The target was the single-stranded DNA-binding protein from Cytophagales.

Target sequence: MARGLNKVILIGNLGADPEVRTLESGSVVATFNLATTEAYTDRQGNRQSITEWHRIEMWDSLAKIAEQYLRKGSQVYIEGKIRTDNWEDKDGNKRSTVKIRAQSMILLGGRPEEYASSSNASTNKPLVEQSSPSTEEIPPFLTDDNEDDLPF

Starting nanobody, numbered sequentially along the chain: QVQLQESGGGLVQAGGSLRLSCATSTHTLSTYHMAWFRQAPGKEREFVAVLLRLIDRTDYANSVKNRFTISRDNAKNTVYLQMNSLKPEDTAVYYCAAATAPVVLQVPELVDNWGQGTQVTVSS

In silico complex, binder last:
């Protein structure tokens, strides 16, 4: 019997450099927010856009590649799955965070710009503006079933 | 098994055009991202173009944008590279590649499915 399908495919741009941590187990995790922007025409005929932010989590070899090559503004293709982490904050409130656990990634576009000026990477048309989301939503987990239970 | 065989290379004058073909084994186009790389004499192998497996999205190296087009024909299990407005700097051995993930296009060492290559020489 089929169990269902959990698959996400995204192309978007990083809102900031990845945050990378090495756990005591030796596992490496990288996290970042990825913006996807769609253009559409509203009911009045005006051109509009909508940006969705996605929390991306990468592990081990993929996380190391993210640390080395991905930067703010990098455009990436992501395959992964939706994961929900449940946790409890300092005040005892139950919280949940939705993330995309990446299974594969392709860095698109030209070169990563850590070696050259950023003007080439952006081409004067930044797709991602730092509008609101942040990466501080990486909870201290109590009962996460990530690859090997995150960072305790 | 991944089988990749390039063809269509040759000598061409600057400003001319050439189309490379990459014959692939059954199911390769549905399983792998398909790409072209090239290697000029004395240089490292470099990315040229990619066609993503799940959507018909392409990407190109800056040096070939608007001159080269990657495409495929699923019925023939073939990937193409149409090369227009060729320059002497395009002279290289061109390689077809099939990749899953992770892939960083600027790091060819992460790709492990290569064809044998086809020589393209652009004379001035």
């Amino acid at each position: 019997m089929a169990r269902g399908l959990n698959k996400v495919i995204l192309i978007g741009n990083l809102g900031a450099d990845p945050e990378v941590r090495t756990l005591e187990s030796g596992s490496v995790v990288a996290t970042f927010n990825l913006a996807t922007t769609e253009a559409y025409t509203d009911r009045q005929g005006n051109r509009q856009s909508i940006t969705e932010w996605h929390r991306i989590e990468m592990w081990d070899s993929l996380a190391k590649i993210a640390e080395q090559y991905l930067r703010k503004g990098s455009q990436v293709y992501i395959e992964g799955k939706i994961r929900t982490d449940n946790w409890e904050d300092k005040d005892g409130n139950k919280r949940s965070t939705v993330k995309i656990r990446a299974q594969s990634m392709i860095l698109l576009g030209g070169r990563p710009e850590e070696y050259a000026s950023s003007s080439n990477a952006s081409t004067n048309k930044p797709l991602v503006e730092q509008s609101s989301p942040s990466t501080e939503e990486i909870p201290p987990f109590l009962t996460d079933d990530n690859e090997d239970d995150l960072p305790f | 098994q991944v089988q990749l065989q390039e063809s269509g290379g040759g000598l061409v004058q600057a400003g001319g055009s050439l189309r490379l073909s990459c014959a692939t084994s059954t199911h390769t186009l549905s399983t792998y991202h398909m790409a072209w790389f090239r290697q000029a004499p004395g240089k490292e192998r470099e990315f040229v173009a990619v066609l993503l497996r799940l959507i018909d999205r392409t990407d190109y190296a800056n040096s070939v944008k608007n001159r080269f087009t990657i495409s495929r024909d699923n019925a023939k299990n073939t990937v193409y590279l149409q090369m227009n407005s060729l320059k002497p700097e395009d002279t290289a051995v061109y390689y077809c590649a099939a990749a899953t993930a992770p892939v960083v296009l600027q790091v060819p060492e992460l790709v492990d499915n290569w064809g044998q290559g086809t020589q393209v020489t652009v004379s001035s």

All structures were computed and all effects on binding were judged by a model's interface score, so nothing here was measured.

The first step made the substitution R53Y in the binder's CDR2, where the arginine formed a salt bridge with target E79 but also lay near the like charge of target K7. Predicted affinity was lower, and the starting design remained the current lead. The variant could not be placed reliably on the target; a bulky phenol may have fitted poorly beside this charged pair.

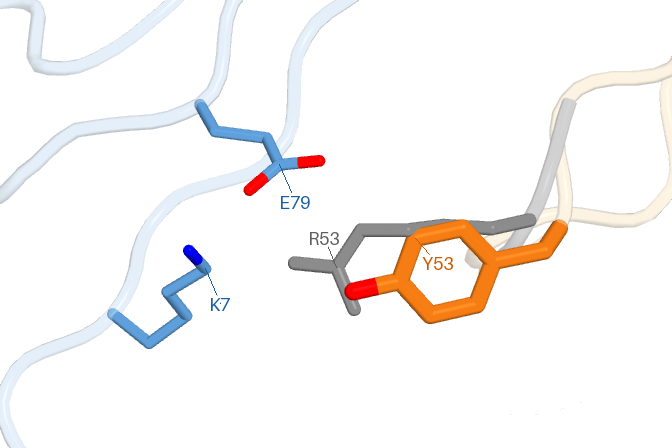
R53Y is overlaid on the earlier pose near target K7 and E79, with the old side chain gray, the new one orange and target residues blue. The close-ups each come from a single predicted structure, whose polar contacts are dashed; a bond that most other predictions lack is treated as absent in the text.

The next step combined L105G, Q106V and V107P in CDR3. Binder L105 had rested against target I106, Q106 had grazed target L107 and G109, and V107 had leaned on target Y69. The variant was far inferior by the score, and its binding geometry was uncertain. Glycine and proline could each have disturbed the loop, but no single substitution could be blamed.

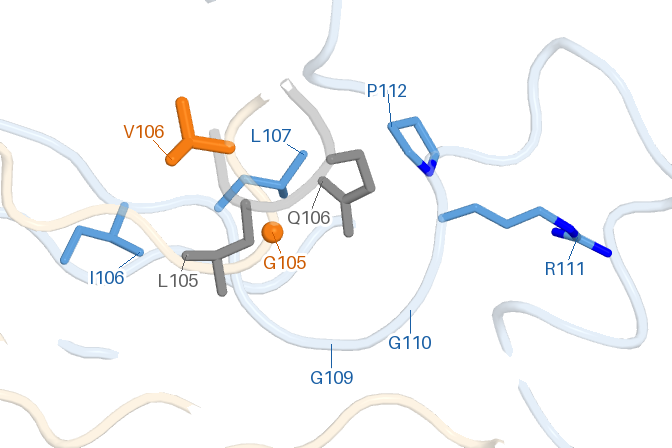
Q106V and L105G are overlaid on the earlier pose beside target I106, L107 and G109 through P112.

V107P was then tried alone, replacing the valine that met target Y69. The calculation disfavored it, though less than the triple change, and gave no dependable pose. Proline restricts the backbone and lacks an amide hydrogen, so it may have distorted the loop near the tyrosine.

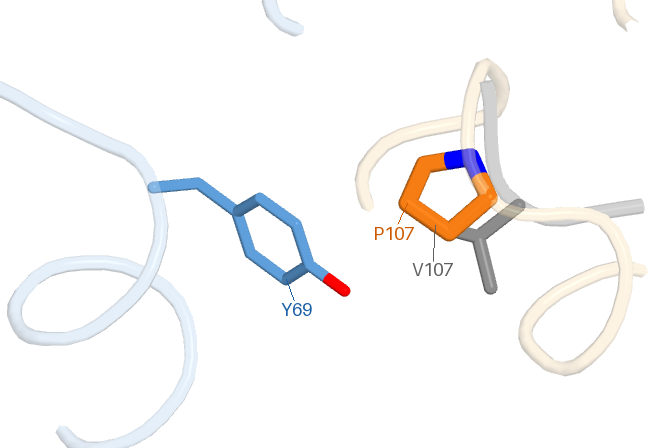
V107P is shown with target Y69.

In CDR2, I55W enlarged a residue that only brushed target I11 and Y77. Predicted affinity fell. With no trustworthy placement of the variant, the cause was unclear, although the indole may have been too large for the space over these target strands.

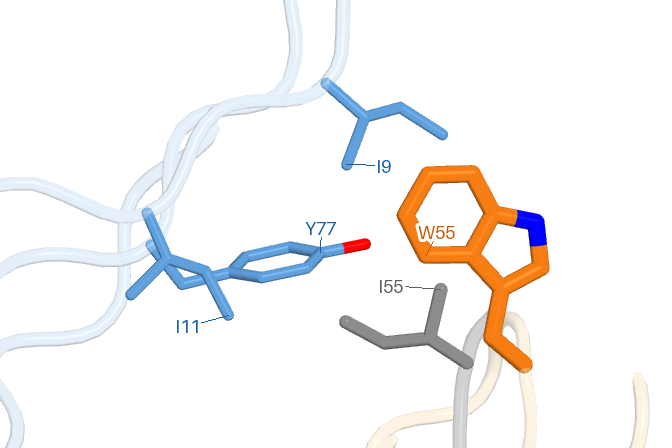
I55W is shown with target I9, I11 and Y77.

Three CDR3 substitutions followed together: A101N, P102V and Q106F. The alanine had contacted target S104, the proline had sat against the target's helical L62 and I65, and the glutamine had skimmed target L107 and G109. The combination was superior by the score and became the current lead. Binder N101 made a main-chain hydrogen bond with target M105, V102 kept the helix contacts, and I55 settled against target Y77. Binder F106 spread across target Y69, L107, G110, R111, P112 and Y115. Burial of this ring was a plausible source of the gain, though the step did not separate the three changes.

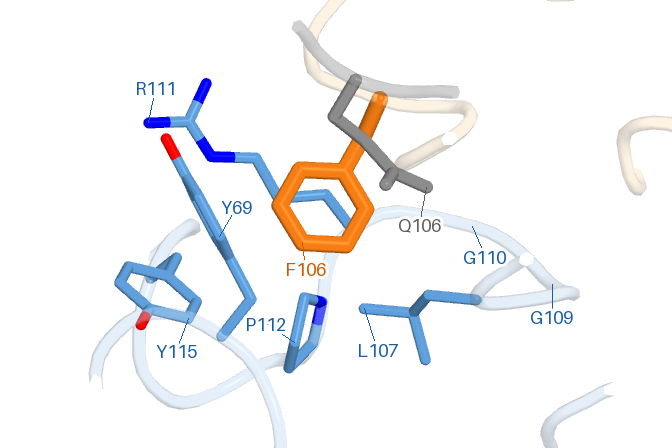
Q106F is shown with target Y69, L107, G109 through P112, and Y115.

F106Q put glutamine back in place of that broadly engaged ring, leaving N101 and V102 intact. Predicted affinity was lower, so phenylalanine stayed. The glutamine found no lasting partner, binder N101 and V103 lost main-chain hydrogen bonds to target M105 and L107, respectively, and V104 lost contact with target L107. New contacts from binder H33, R57 and D59 did not compensate. The ring therefore mattered in itself, perhaps partly by holding CDR3 against the target strand.

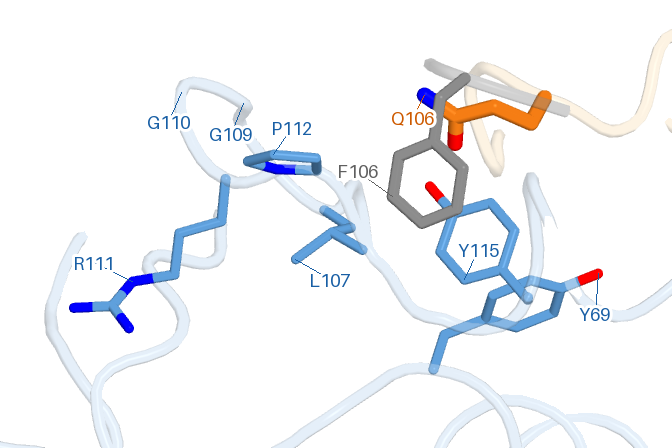
F106Q is shown with target Y69, L107, G109 through P112, and Y115.

L105Y replaced a CDR3 leucine lying against target I106 and L108. The variant was inferior by the score. The tyrosine touched target L107 and L108 but left I106, while the backbone of binder T100 gained a hydrogen bond to target S104. Leucine's aliphatic fit against I106 was probably worth more than these additions.

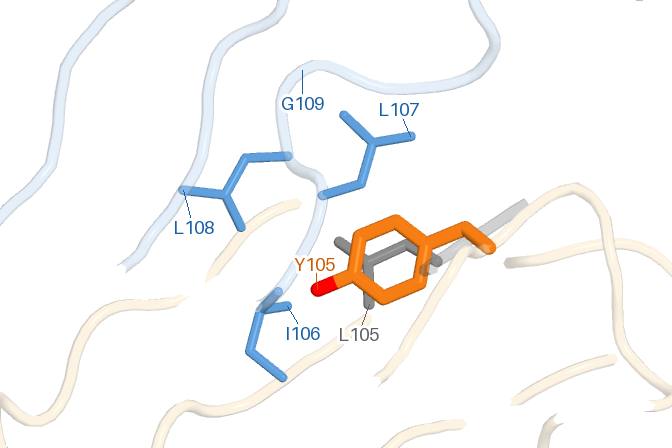
L105Y is shown with target I106, L107, L108 and G109.

A99L lengthened a CDR3 residue that had no persistent contact with the target. The calculation favored it, and it joined the current lead. The leucine only just reached target I106, but binder H33 gained a hydrogen bond to target E79 and N101 met target S104, while D59 lost its bond to the backbone of target G109. The benefit may have been indirect, arising from a small adjustment of the loops.

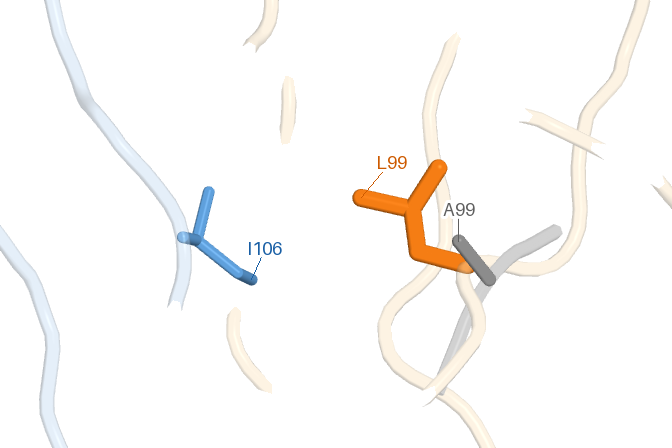
A99L is shown with target I106.

R57K exchanged one long cationic side chain for another where CDR2 lay on target I11. Predicted affinity was essentially unchanged, and arginine was retained. Lysine preserved the contact, and binder F106 picked up target Y115. Either residue's hydrocarbon stem could apparently cover the isoleucine.

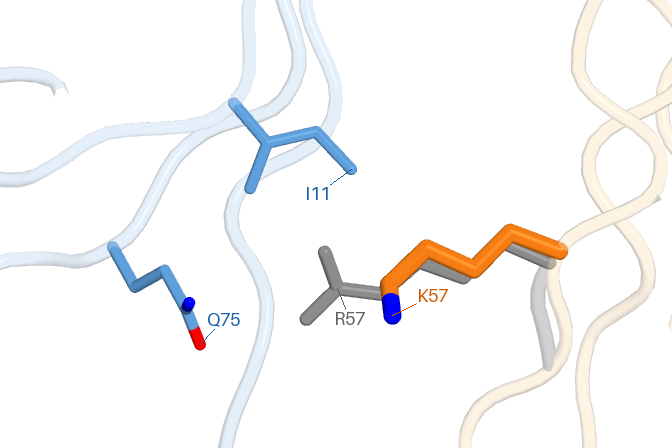
R57K is shown with target I11 and Q75.

V104G removed the CDR3 side chain nestled against target Y69 and L107. It was strongly disfavored, and the model no longer settled on a reliable complex. Glycine probably both vacated a hydrophobic site and loosened the segment that paired with the target strand.

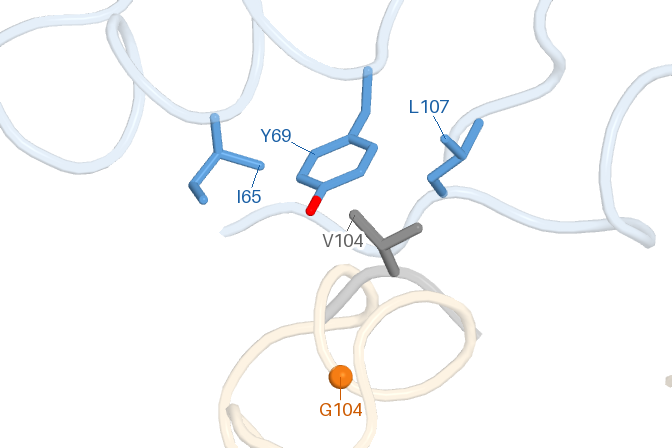
V104G is overlaid on the earlier pose with target I65, Y69 and L107.

D59N neutralized a CDR2 aspartate in glancing contact with target L108 and G109. The score hardly moved, and the current lead stood. Asparagine formed a hydrogen bond to the backbone of target L108, but such a bond may do little more than replace one to water.

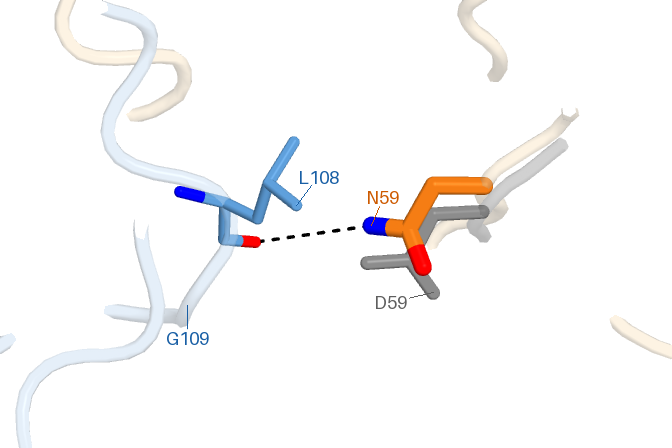
D59N is shown with target L108 and G109.

Another step joined L99M, V102A and L110P in CDR3. Binder L99 had lightly touched target I106, V102 had covered target L62 and I65, and L110 had also rested on I65. Predicted affinity was much lower. Neither M99 nor P110 held a target contact, and A102 met target M105 instead of the helix. Binder H33 and L54 lost target E79 and N101 lost target S104, although D59 regained its bond to target G109. Uncovering the nonpolar helix face was a likely cost, but the individual effects were unresolved.

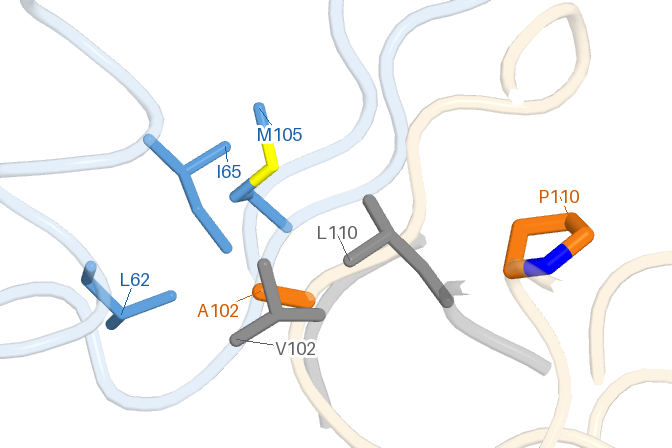
V102A and L110P are shown with target L62, I65 and M105.

F106W enlarged the binder ring that contacted target Y69, L107, G110, R111 and P112. The calculation rated the two about equal, and phenylalanine was kept. Tryptophan traded Y69 for target G109 and held the rest, suggesting that this loop surface could accommodate either flat ring.

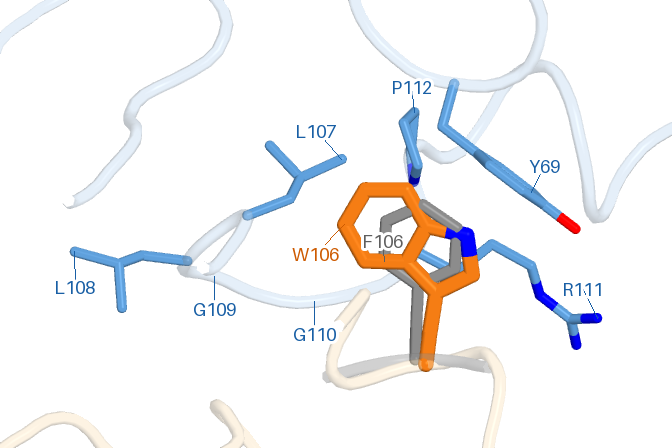
F106W is shown with target Y69 and L107 through P112.

V107Y placed an aromatic ring where the binder's valine abutted target Y69. The variant was far inferior by the score. The new tyrosine still touched Y69, but binder F106 lost target Y69 and L107 while gaining G109, and H33 lost its bond to target E79. The larger residue seemed to crowd its neighbor out of position.

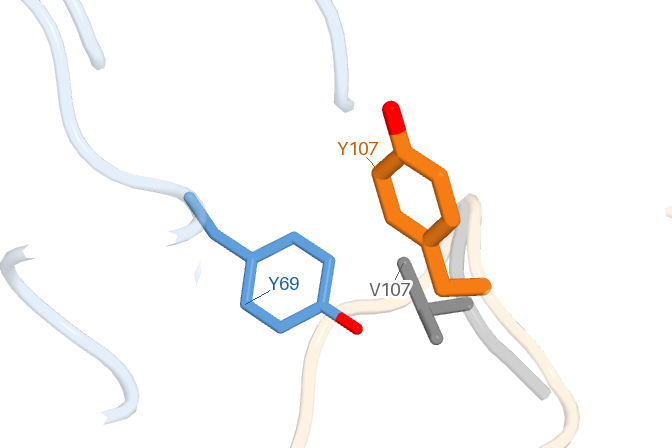
V107Y is shown with target Y69.

R53H replaced the CDR2 arginine that was salt-bridged to target E79. Predicted affinity was higher, and the variant became the current lead. Histidine made no consistent target contact, so the contacts did not explain the gain. A compact, largely neutral ring may have avoided both arginine's desolvation cost and tyrosine's bulk, although tyrosine had been tested in an earlier background.

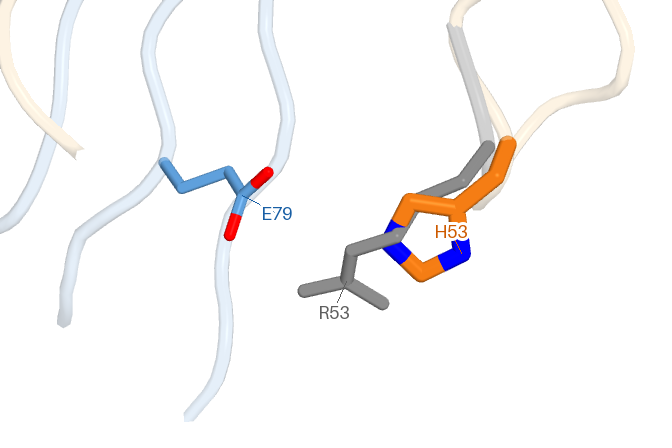
R53H is shown with target E79.

The best design overall carried R53H, A99L, A101N, P102V and Q106F, and its predicted affinity was far higher than that of the starting nanobody.

Final sequence: QVQLQESGGGLVQAGGSLRLSCATSTHTLSTYHMAWFRQAPGKEREFVAVLLHLIDRTDYANSVKNRFTISRDNAKNTVYLQMNSLKPEDTAVYYCAALTNVVVLFVPELVDNWGQGTQVTVSS

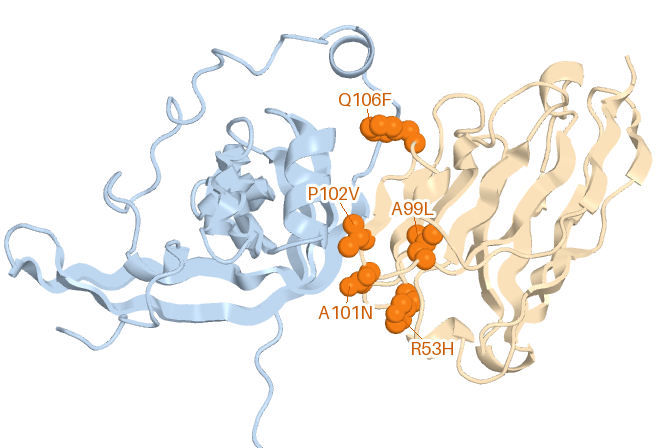
The whole final complex is shown with the target pale blue, the binder pale orange and the side chains that differ from the start as orange spheres.

The predictions favored a binder whose CDR3 paired with the target's M105 to L107 strand and surrounded it with nonpolar side chains. In the confidently modelled final interface, binder N101, V103 and L105 supplied the main-chain hydrogen bonds. Aliphatic V102 and L110 covered the target helix around I65, V104 and V107 met target Y69, and L105 lay on target I106 and L108. Binder position 106 called for an aromatic ring, phenylalanine or tryptophan, against target L107 and the following loop, and leucine was preferred to alanine at 99.

Binder H33, L52, L54, I55 and R57 covered a second patch formed by target I9, I11, Y77 and E79. In this part of the binder, lysine served as well as arginine at 57, an added hydrogen bond at 59 brought no evident gain, and histidine was favored over a salt-bridging arginine at 53. The calculations disfavored large aromatics at binder positions 53, 55, 105 and especially 107, as well as glycine at 104, glutamine at 106, proline at 107, and the combined change that withdrew CDR3 from target L62 and I65.